A binder for this site on the UPF0225 protein HNO83_13795, from Actinomycetes, faced a mixed chemical problem. Exposed strand backbone offered hydrogen bonds, while aliphatic and aromatic side chains lay close to acidic ones, so that covering the nonpolar surface risked taking water away from charged groups. All structures and binding effects described here were predicted by computation, and none was measured.

Target sequence: MTSRCPCLSGETYDACCGPLHRGEPAPTAERLMRSRFSAFALGDAGYLLRSWHPSTRPSALELDPGLTWYRLDIEHAERGGPFDRDGVVAFTAYYKGSERGSVHEVSRFVREGRDWFYLDALTAP

The binder was a nanobody of 115 residues, with this starting sequence: QLQLVESGGGLVQAGGSMRLSCAASRNDDFYWTGWHRQAPGKQRELVAKIELGLRIYADSVKGRFTISRDNTKNTVYLQMNSLKVEDTAVYYCAARVRGYDDDYWGQGTQVTVSS

Predicted structure:
């Protein structure tokens, strides 16, 4: 039985974020954001680094193994479509560990060629 | 106003360990929190931070330093192992609060690693 995608799109993993994790380019900034959330949920630090723009990519990162990421709410997006060169996605991501919590971020994305990359976070309003 | 207070610095021999603590005066929702350092004659540089549940490290400290946060105590820790003379610097706790444009900085704590 194929598992639901962690990003909660309503699709299976193999029909949603899986192809992106295996190397297919994300068609939009929002799809990249969902794929990155799925990588957080699955513990795939390599994908997080590969999808990070080289100009802002950290040299090293670790996921916190004590956190379970269980919900993503995409709140809005500005630009980031198939013909755009940049985009912004606002979201809230929910986790639990020793206590429940959430992160709200407004993320910037840029497209180089046919590939979308995570650039950095804007200061949240 | 949010205040960040570092503690735990001092003198340590090369190869030794030290743990820095940063207490926050408020239980704010931090966008990121972490540690920077400034060695004499050098620019301030990121050492480690927690952002979006990621622990991010400078290349020079990966595998030796570990950042962690205790939300019940509003405290961020930097565990520094296998210290080198090159780690000598003033270490600053820093954070950005969600919804604010400005970074908050502590006063810094001196870490000196002797050979």
């Amino acid at each position: 039985m194929t598992s639901r995608c962690p990003c909660l799109s309503g699709e299976t993993y193999d029909a949603c974020c899986g192809p992106l994790h295996r190397g297919e380019p994300a068609p939009t900034a929002e799809r990249l954001m969902r794929s990155r959330f799925s990588a957080f949920a699955l513990g795939d630090a390599g994908y997080l680094l590969r999808s990070w723009h080289p100009s802002t990519r950290p040299s090293a990162l670790e996921l916190d193994p004590g956190l379970t990421w269980y919900r993503l709410d995409i709140e809005h997006a500005e630009r980031g479509g198939p013909f755009d060169r940049d985009g912004v996605v606002a979201f809230t991501a929910y986790y639990k560990g020793s206590e429940r919590g959430s992160v709200h971020e407004v993320s910037r994305f840029v497209r180089e060629g046919r590939d979308w990359f995570y650039l950095d976070a804007l200061t949240a309003p | 106003q949010l205040q960040l207070v570092e503690s735990g610095g001092g003198l340590v021999q090369a190869g030794g360990s030290m743990r820095l603590s940063c207490a926050a005066s408020r239980n704010d929702d931090f966008y990121w929190t972490g540690w920077h350092r400034q060695a004499p004659g050098k620019q301030r540089e990121l050492v480690a931070k927690i952002e979006l549940g990621l622990r991010i490290y400078a290349d020079s400290v990966k595998g030796r330093f570990t950042i962690s946060r205790d939300n019940t105590k509003n405290t961020v820790y930097l565990q520094m192992n296998s210290l080198k003379v090159e780690d000598t610097a003033v270490y600053y706790c820093a954070a950005r609060v969600r919804g604010y444009d400005d970074d908050y900085w502590g006063q810094g704590t001196q870490v000196t690693v002797s050979s």

Residues are numbered sequentially along each chain, without an antibody numbering scheme. In the starting model, the binder's CDR2 loop paired with the backbone of target A60 and E62, while CDR1 and CDR3 reached the neighborhood of target H104 and E105. A script chose the edits and applied them to the best sequence so far, here called the working design.

## Design 1: Y31F and D102E

Y31F removed the hydroxyl from a CDR1 tyrosine lying against target E105 and A121, and D102E lengthened a CDR3 residue with no lasting target contact. In models of the complex, the variant bound about as favorably as the working design, and neither edit was kept. F31 retained both partners and E102 found none, although binder D59 lost its hydrogen bond to target S59.

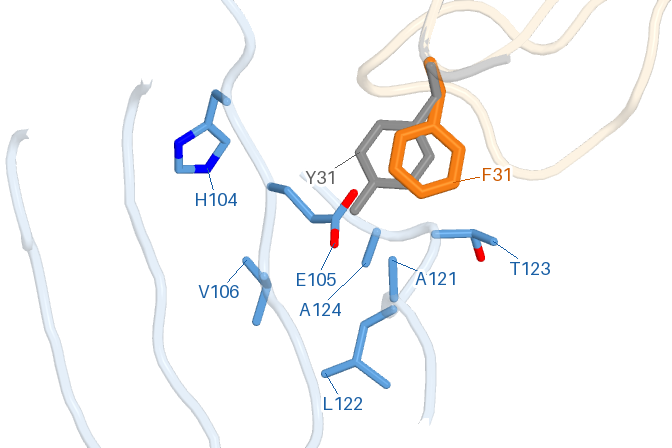
Y31F is shown near target E105 and A121, with the old side chain gray, the new one orange and target residues blue. Dashes in these pictures mark polar contacts in a single prediction; a bond that most other predictions lack is treated as absent in the text.

## Design 2: A58T

A58T enlarged a CDR2 alanine that only grazed target S59. The predicted affinity came out about even with that of the working design, so alanine stayed. Threonine remained just as peripheral, and a new backbone hydrogen bond between binder Y57 and target S59 brought no evident benefit.

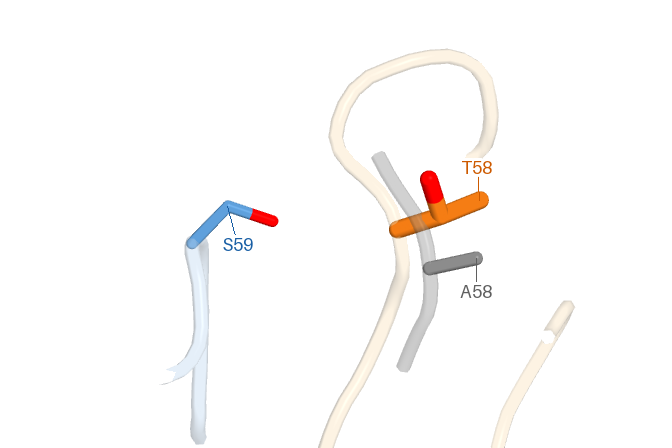
A58T is shown beside target S59.

## Design 3: Y31F

Y31F was next made alone, again altering the ring that met target E105 and A121. The modelled interface became neither clearly stronger nor weaker, and the edit was set aside. F31 only brushed those residues, while binder G53 and Y57 gained backbone hydrogen bonds to target D64 and S59, respectively. The hydroxyl at position 31 appeared dispensable.

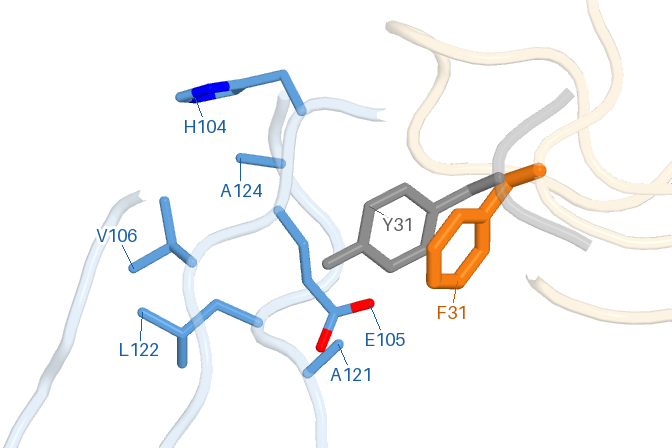
Y31F is shown with target H104, E105 and A121.

## Design 4: Y31R and R55K

Y31R put a positive charge in place of the ring against target E105 and A121. R55K changed a CDR2 arginine that paired with the backbone of target E62 and formed a salt bridge with target D64. The variant was expected to bind less tightly than the working design and was dropped. It could not be placed reliably on the target, so contacts offered no explanation, and neither edit could be singled out.

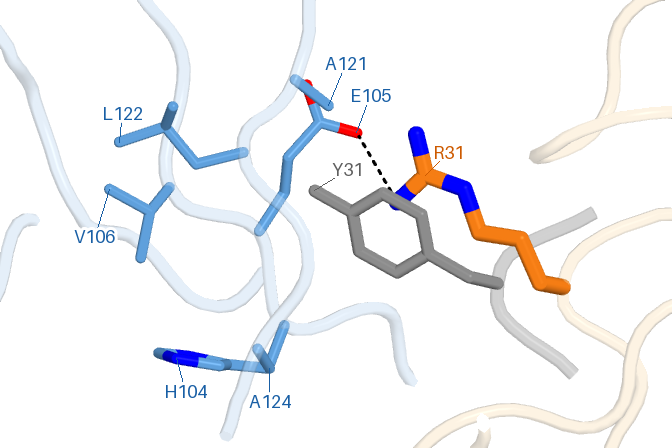
Y31R is shown near target E105 and A121.

## Design 5: L52Y and G99R

L52Y replaced a CDR2 leucine resting on target V103 and E105, and G99R replaced a CDR3 glycine at the fringe of target T123 and A124. In predicted binding, the pair made the binder inferior to the working design, and both were discarded. The bound arrangement was uncertain. Both edits added bulk, so crowding at either position was possible but unproven.

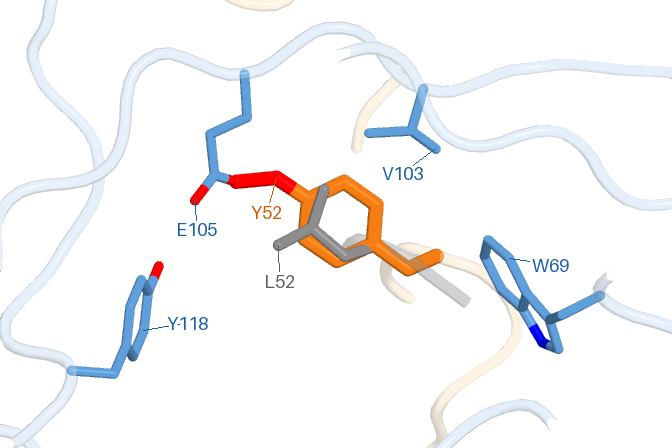
L52Y is shown among target W69, V103 and E105.

## Design 6: L54F

L54F introduced an aromatic ring where a CDR2 leucine nestled among target F40, W52, L61 and L63. With this edit, computed binding went down, and leucine was retained. No dependable model of the complex emerged. Since phenylalanine is also hydrophobic, its size or flat shape may have suited this cluster poorly.

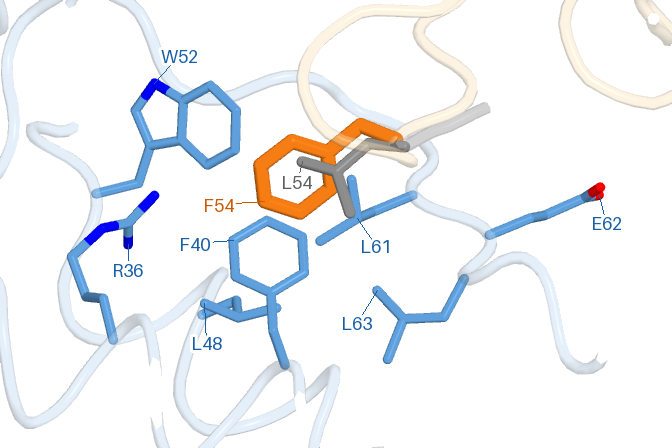
L54F is shown among target F40, W52, L61 and L63.

## Design 7: Y31P

Y31P substituted proline for the CDR1 tyrosine against target E105 and A121. In the modelled complex, the variant bound less favorably than the working design and was not kept. Its position on the target was unresolved. Proline restricts the backbone and lacks an amide hydrogen, so it may have distorted the loop as well as removing the aromatic contact.

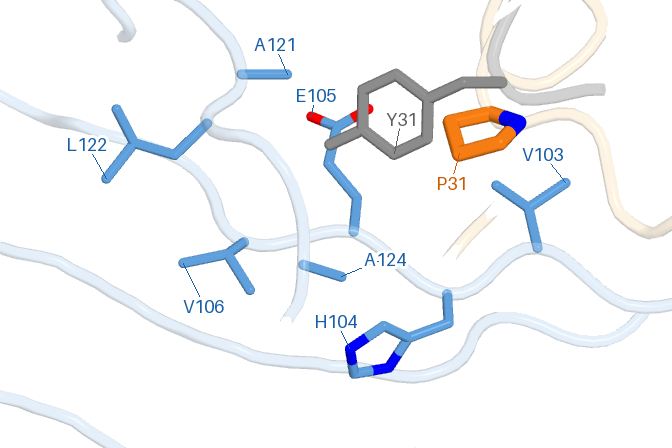
Y31P is shown with target E105, V106 and A121.

## Design 8: L52V

L52V shortened the CDR2 leucine that touched target V103 and E105. Its predicted affinity came out ahead, and the variant became the working design.

V52 kept target V103 but exchanged E105 for the aromatic W69 and Y95. Binder G53 and Y57 gained backbone hydrogen bonds to target D64 and S59, while binder L54 lost touch with target L63. Those same hydrogen bonds had appeared in design 3 without benefit, so the likelier cause was the fit of a beta-branched side chain, one that forks next to the backbone, into a more nonpolar setting.

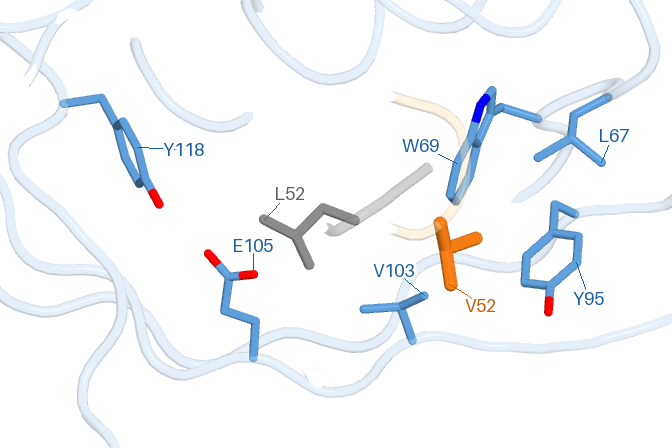
L52V is shown with target W69, Y95, V103 and E105.

## Design 9: Y100F

Y100F took the hydroxyl from a CDR3 tyrosine in marginal contact with target T123. The interface was predicted to remain about as strong, and tyrosine stayed. F100 merely skimmed target T123 and A124, suggesting that the hydroxyl had contributed little.

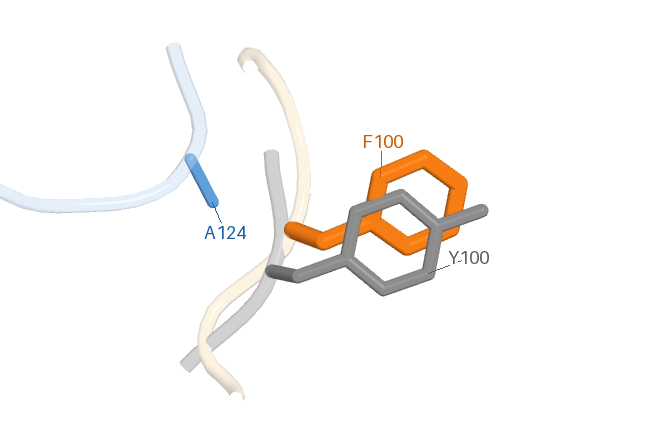
Y100F is shown beside target A124.

## Design 10: R98N

R98N replaced a CDR3 arginine that donated a hydrogen bond to the backbone of target H104. The variant was expected to hold the target less tightly than the working design and was rejected. N98 made only glancing contact with target S102 and H104. The shorter, neutral side chain probably could not reach the backbone as arginine had.

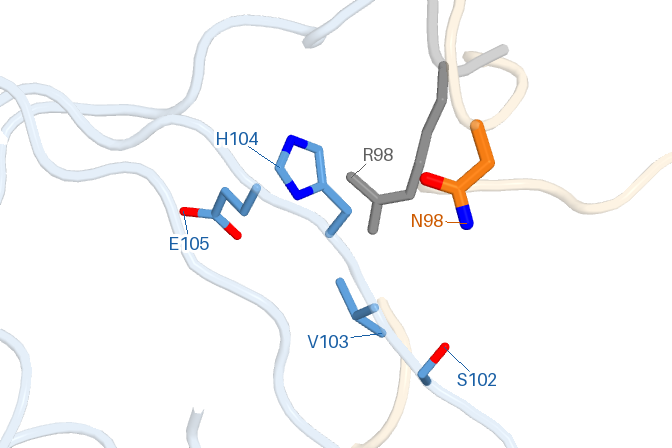
R98N is shown near target S102, V103 and H104.

## Design 11: Y57F

Y57F altered a CDR2 tyrosine that lay against target E62 and made backbone hydrogen bonds with target S59 and A60. In terms of predicted binding, the edit made the binder superior to the working design, and it was carried forward with L52V. F57 preserved the A60 pairing and the E62 contact but lacked the S59 bond. These contacts did not explain the gain, although a ring without a hydroxyl may have been easier to withdraw from water.

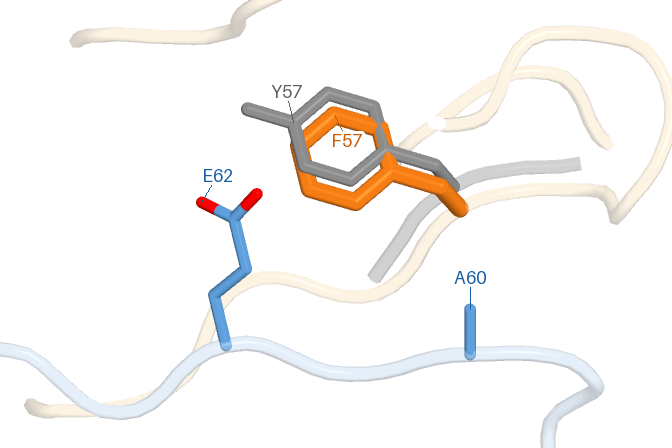
Y57F is shown with target A60 and E62.

## Design 12: Y31M and I56T

Y31M placed a flexible chain where tyrosine met target E105 and A121, and I56T made a CDR2 residue on target P58 smaller and more polar. When both were made, computed binding went up, and both entered the working design.

M31 now lay against target A121 and T123, and T56 touched target L61 as well as P58. Binder F57 and D59 gained backbone hydrogen bonds with target S59, although binder E51 came close to the like charge of target E105. Closer strand pairing may have outweighed that repulsion, but the credit could not be divided between the edits.

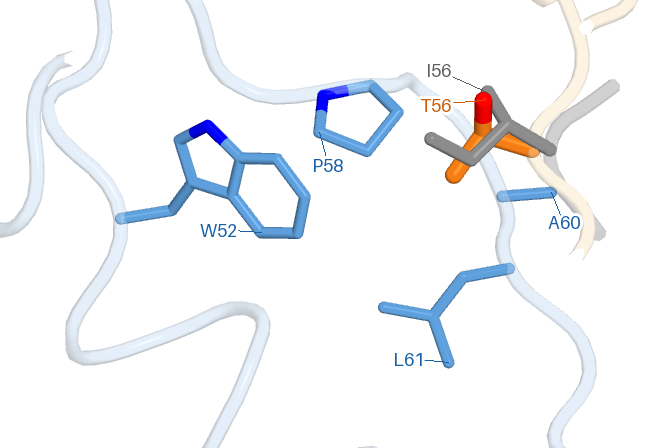
I56T is shown with target W52, P58 and L61.

## Design 13: M31L and L54I

M31L changed the CDR1 methionine on target A121 and T123, while L54I moved the branch point of the leucine among target F40, W52 and L61. In models of the complex, the variant bound far less favorably than the working design and was discarded.

L31 kept only target T123, to which binder D101 lost its hydrogen bond. I54 retained its partners and added target L63, so more contact at one position was no guarantee of a better design. Altered side-chain shape at either position could have been responsible.

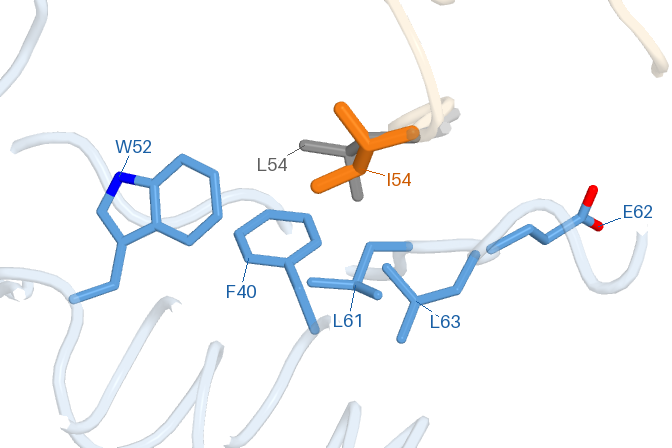
L54I is shown among target F40, W52, L61 and L63.

## Design 14: G99T

G99T added a side chain to the CDR3 glycine, which by then paired with the backbone of target T123. Its computed affinity was roughly level with that of the working design, and glycine stayed. T99 lost the pairing and only grazed target A124 and P125, and binder L54 lost contact with target W52. A new backbone bond between binder R98 and target A124 may have compensated.

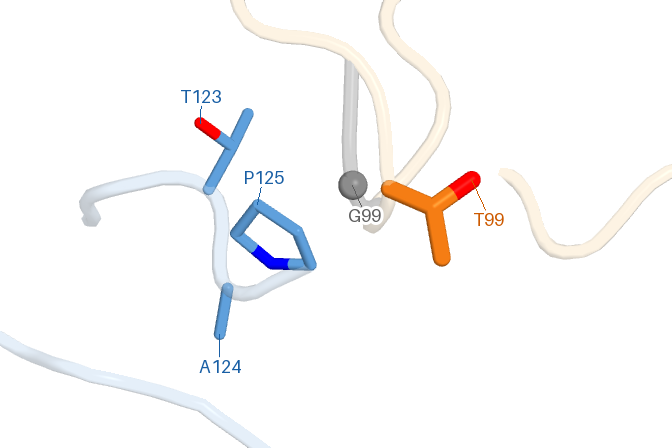
G99T is shown near target T123, A124 and P125.

## Design 15: R55K

R55K, now alone, changed the arginine that held target E62 through both a backbone bond and a salt bridge. The predicted interface grew neither stronger nor weaker, and arginine was kept. K55 preserved the backbone bond without the salt bridge, while binder R98 gained contact with target P125 and binder D59 ceased to rest on target S59. The salt bridge thus seemed expendable, which cast suspicion on Y31R in design 4, albeit in a different background.

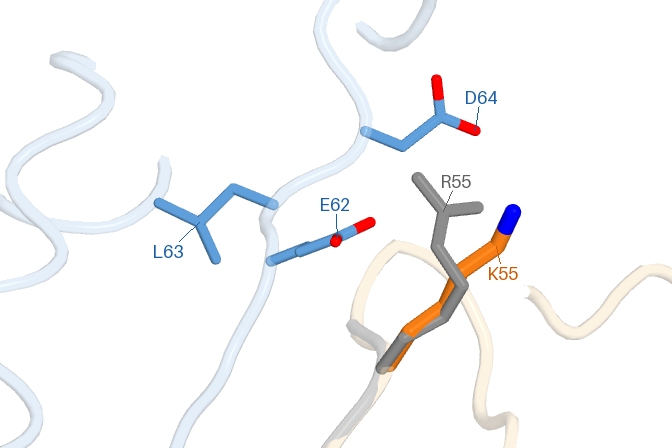
R55K is shown beside target E62, L63 and D64.

## Design 16: G53D

G53D gave a carboxylate to the CDR2 glycine paired with the backbone of target D64. The variant was expected to bind far less tightly than the working design and was rejected.

D53 kept the pairing, pressed against target D64, L67 and W69, and formed a hydrogen bond to W69. However, binder V52 lost target V103, and binder F57 and G99 lost their backbone bonds to target S59 and T123. An acid placed against another acid, where there had been no side chain, plausibly shifted the loop and disturbed the wider interface.

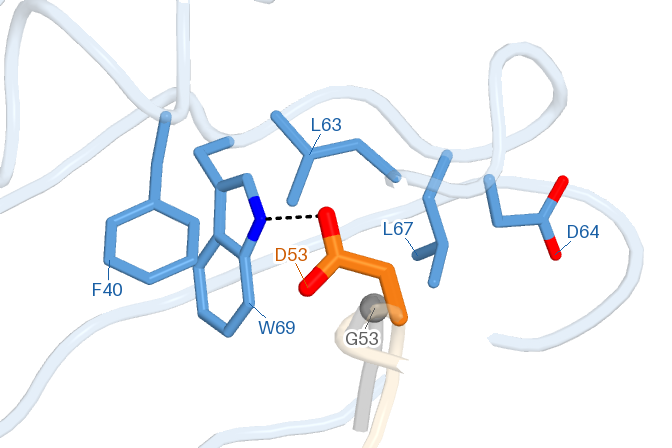
G53D is shown with target D64, L67 and W69.

## Design 17: F57Y

F57Y restored the hydroxyl to the CDR2 residue that paired with target S59 and A60 and lay on target E62. In predicted binding, the reversal left the binder inferior to the working design, so phenylalanine remained. Y57 gained a hydrogen bond to E62 but lost the S59 pairing. In agreement with design 11, the hydroxyl apparently cost more than it returned, even when it found a partner.

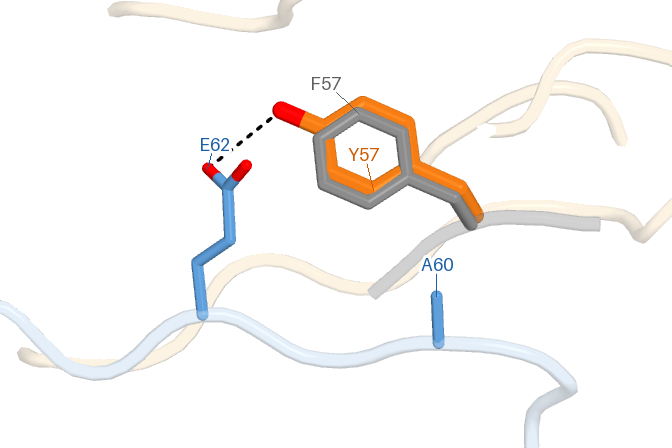
F57Y is shown beside target A60 and E62.

## Design 18: V52I

V52I extended the valine lying among target W69, Y95 and V103 by one carbon. With this edit, modelled binding essentially stayed put, and valine was retained. I52 met the same residues, although binder L54 lost target W52. Since isoleucine matched valine and valine had surpassed leucine, beta-branching seemed to matter more than small size alone.

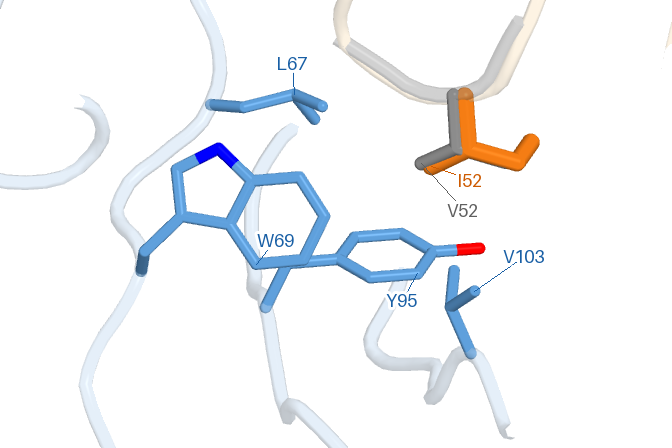
V52I is shown among target W69, Y95 and V103.

## Design 19: R98Y

R98Y replaced the CDR3 arginine that lay along target H104 and bonded to its backbone. In the computed complex, the variant bound less favorably than the working design and was dropped. Y98 scarcely reached target V103 and H104, while binder M31 and L54 lost contact with target A121 and W52, respectively. Like asparagine, tyrosine seemed unable to stand in for a long, flexible, charged hydrogen-bond donor.

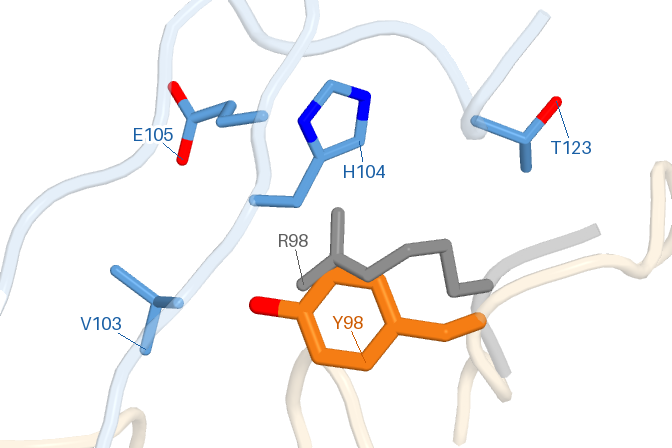
R98Y is shown near target V103, H104 and E105.

## The final design and the preferences of the site

The best design overall was design 12, which carried Y31M, L52V, I56T and Y57F. It was predicted to bind far better than the starting nanobody, and its interface was modelled with confidence.

Final sequence: QLQLVESGGGLVQAGGSMRLSCAASRNDDFMWTGWHRQAPGKQRELVAKIEVGLRTFADSVKGRFTISRDNTKNTVYLQMNSLKVEDTAVYYCAARVRGYDDDYWGQGTQVTVSS

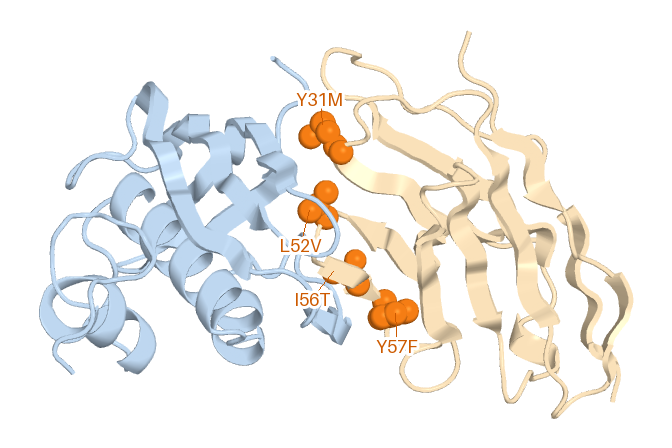
The whole final complex is shown with the target pale blue, the binder pale orange and the side chains that differ from the start as orange spheres.

The predictions favored a binder whose CDR2 paired backbone to backbone with target S59, A60, E62 and D64, supported by well-fitted nonpolar side chains. On the binder, they preferred valine or isoleucine at 52 against target W69, Y95 and V103, glycine at 53, leucine at 54 against target F40, W52 and L61, and phenylalanine over tyrosine at 57. Methionine at 31 and threonine at 56 were supported only as a pair. In CDR3 they favored arginine at 98 to reach target H104, with neighboring binder residues gathered around target T123.

Binder positions 55, 58, 99 and 100 tolerated the substitutions tried there singly, without predicted gain. The models argued against aspartate at 53, phenylalanine at 54, proline at 31, and asparagine or tyrosine at 98. Arginine or leucine at 31, tyrosine at 52, isoleucine at 54 and arginine at 99 were also suspect, although each had been tried only alongside another edit.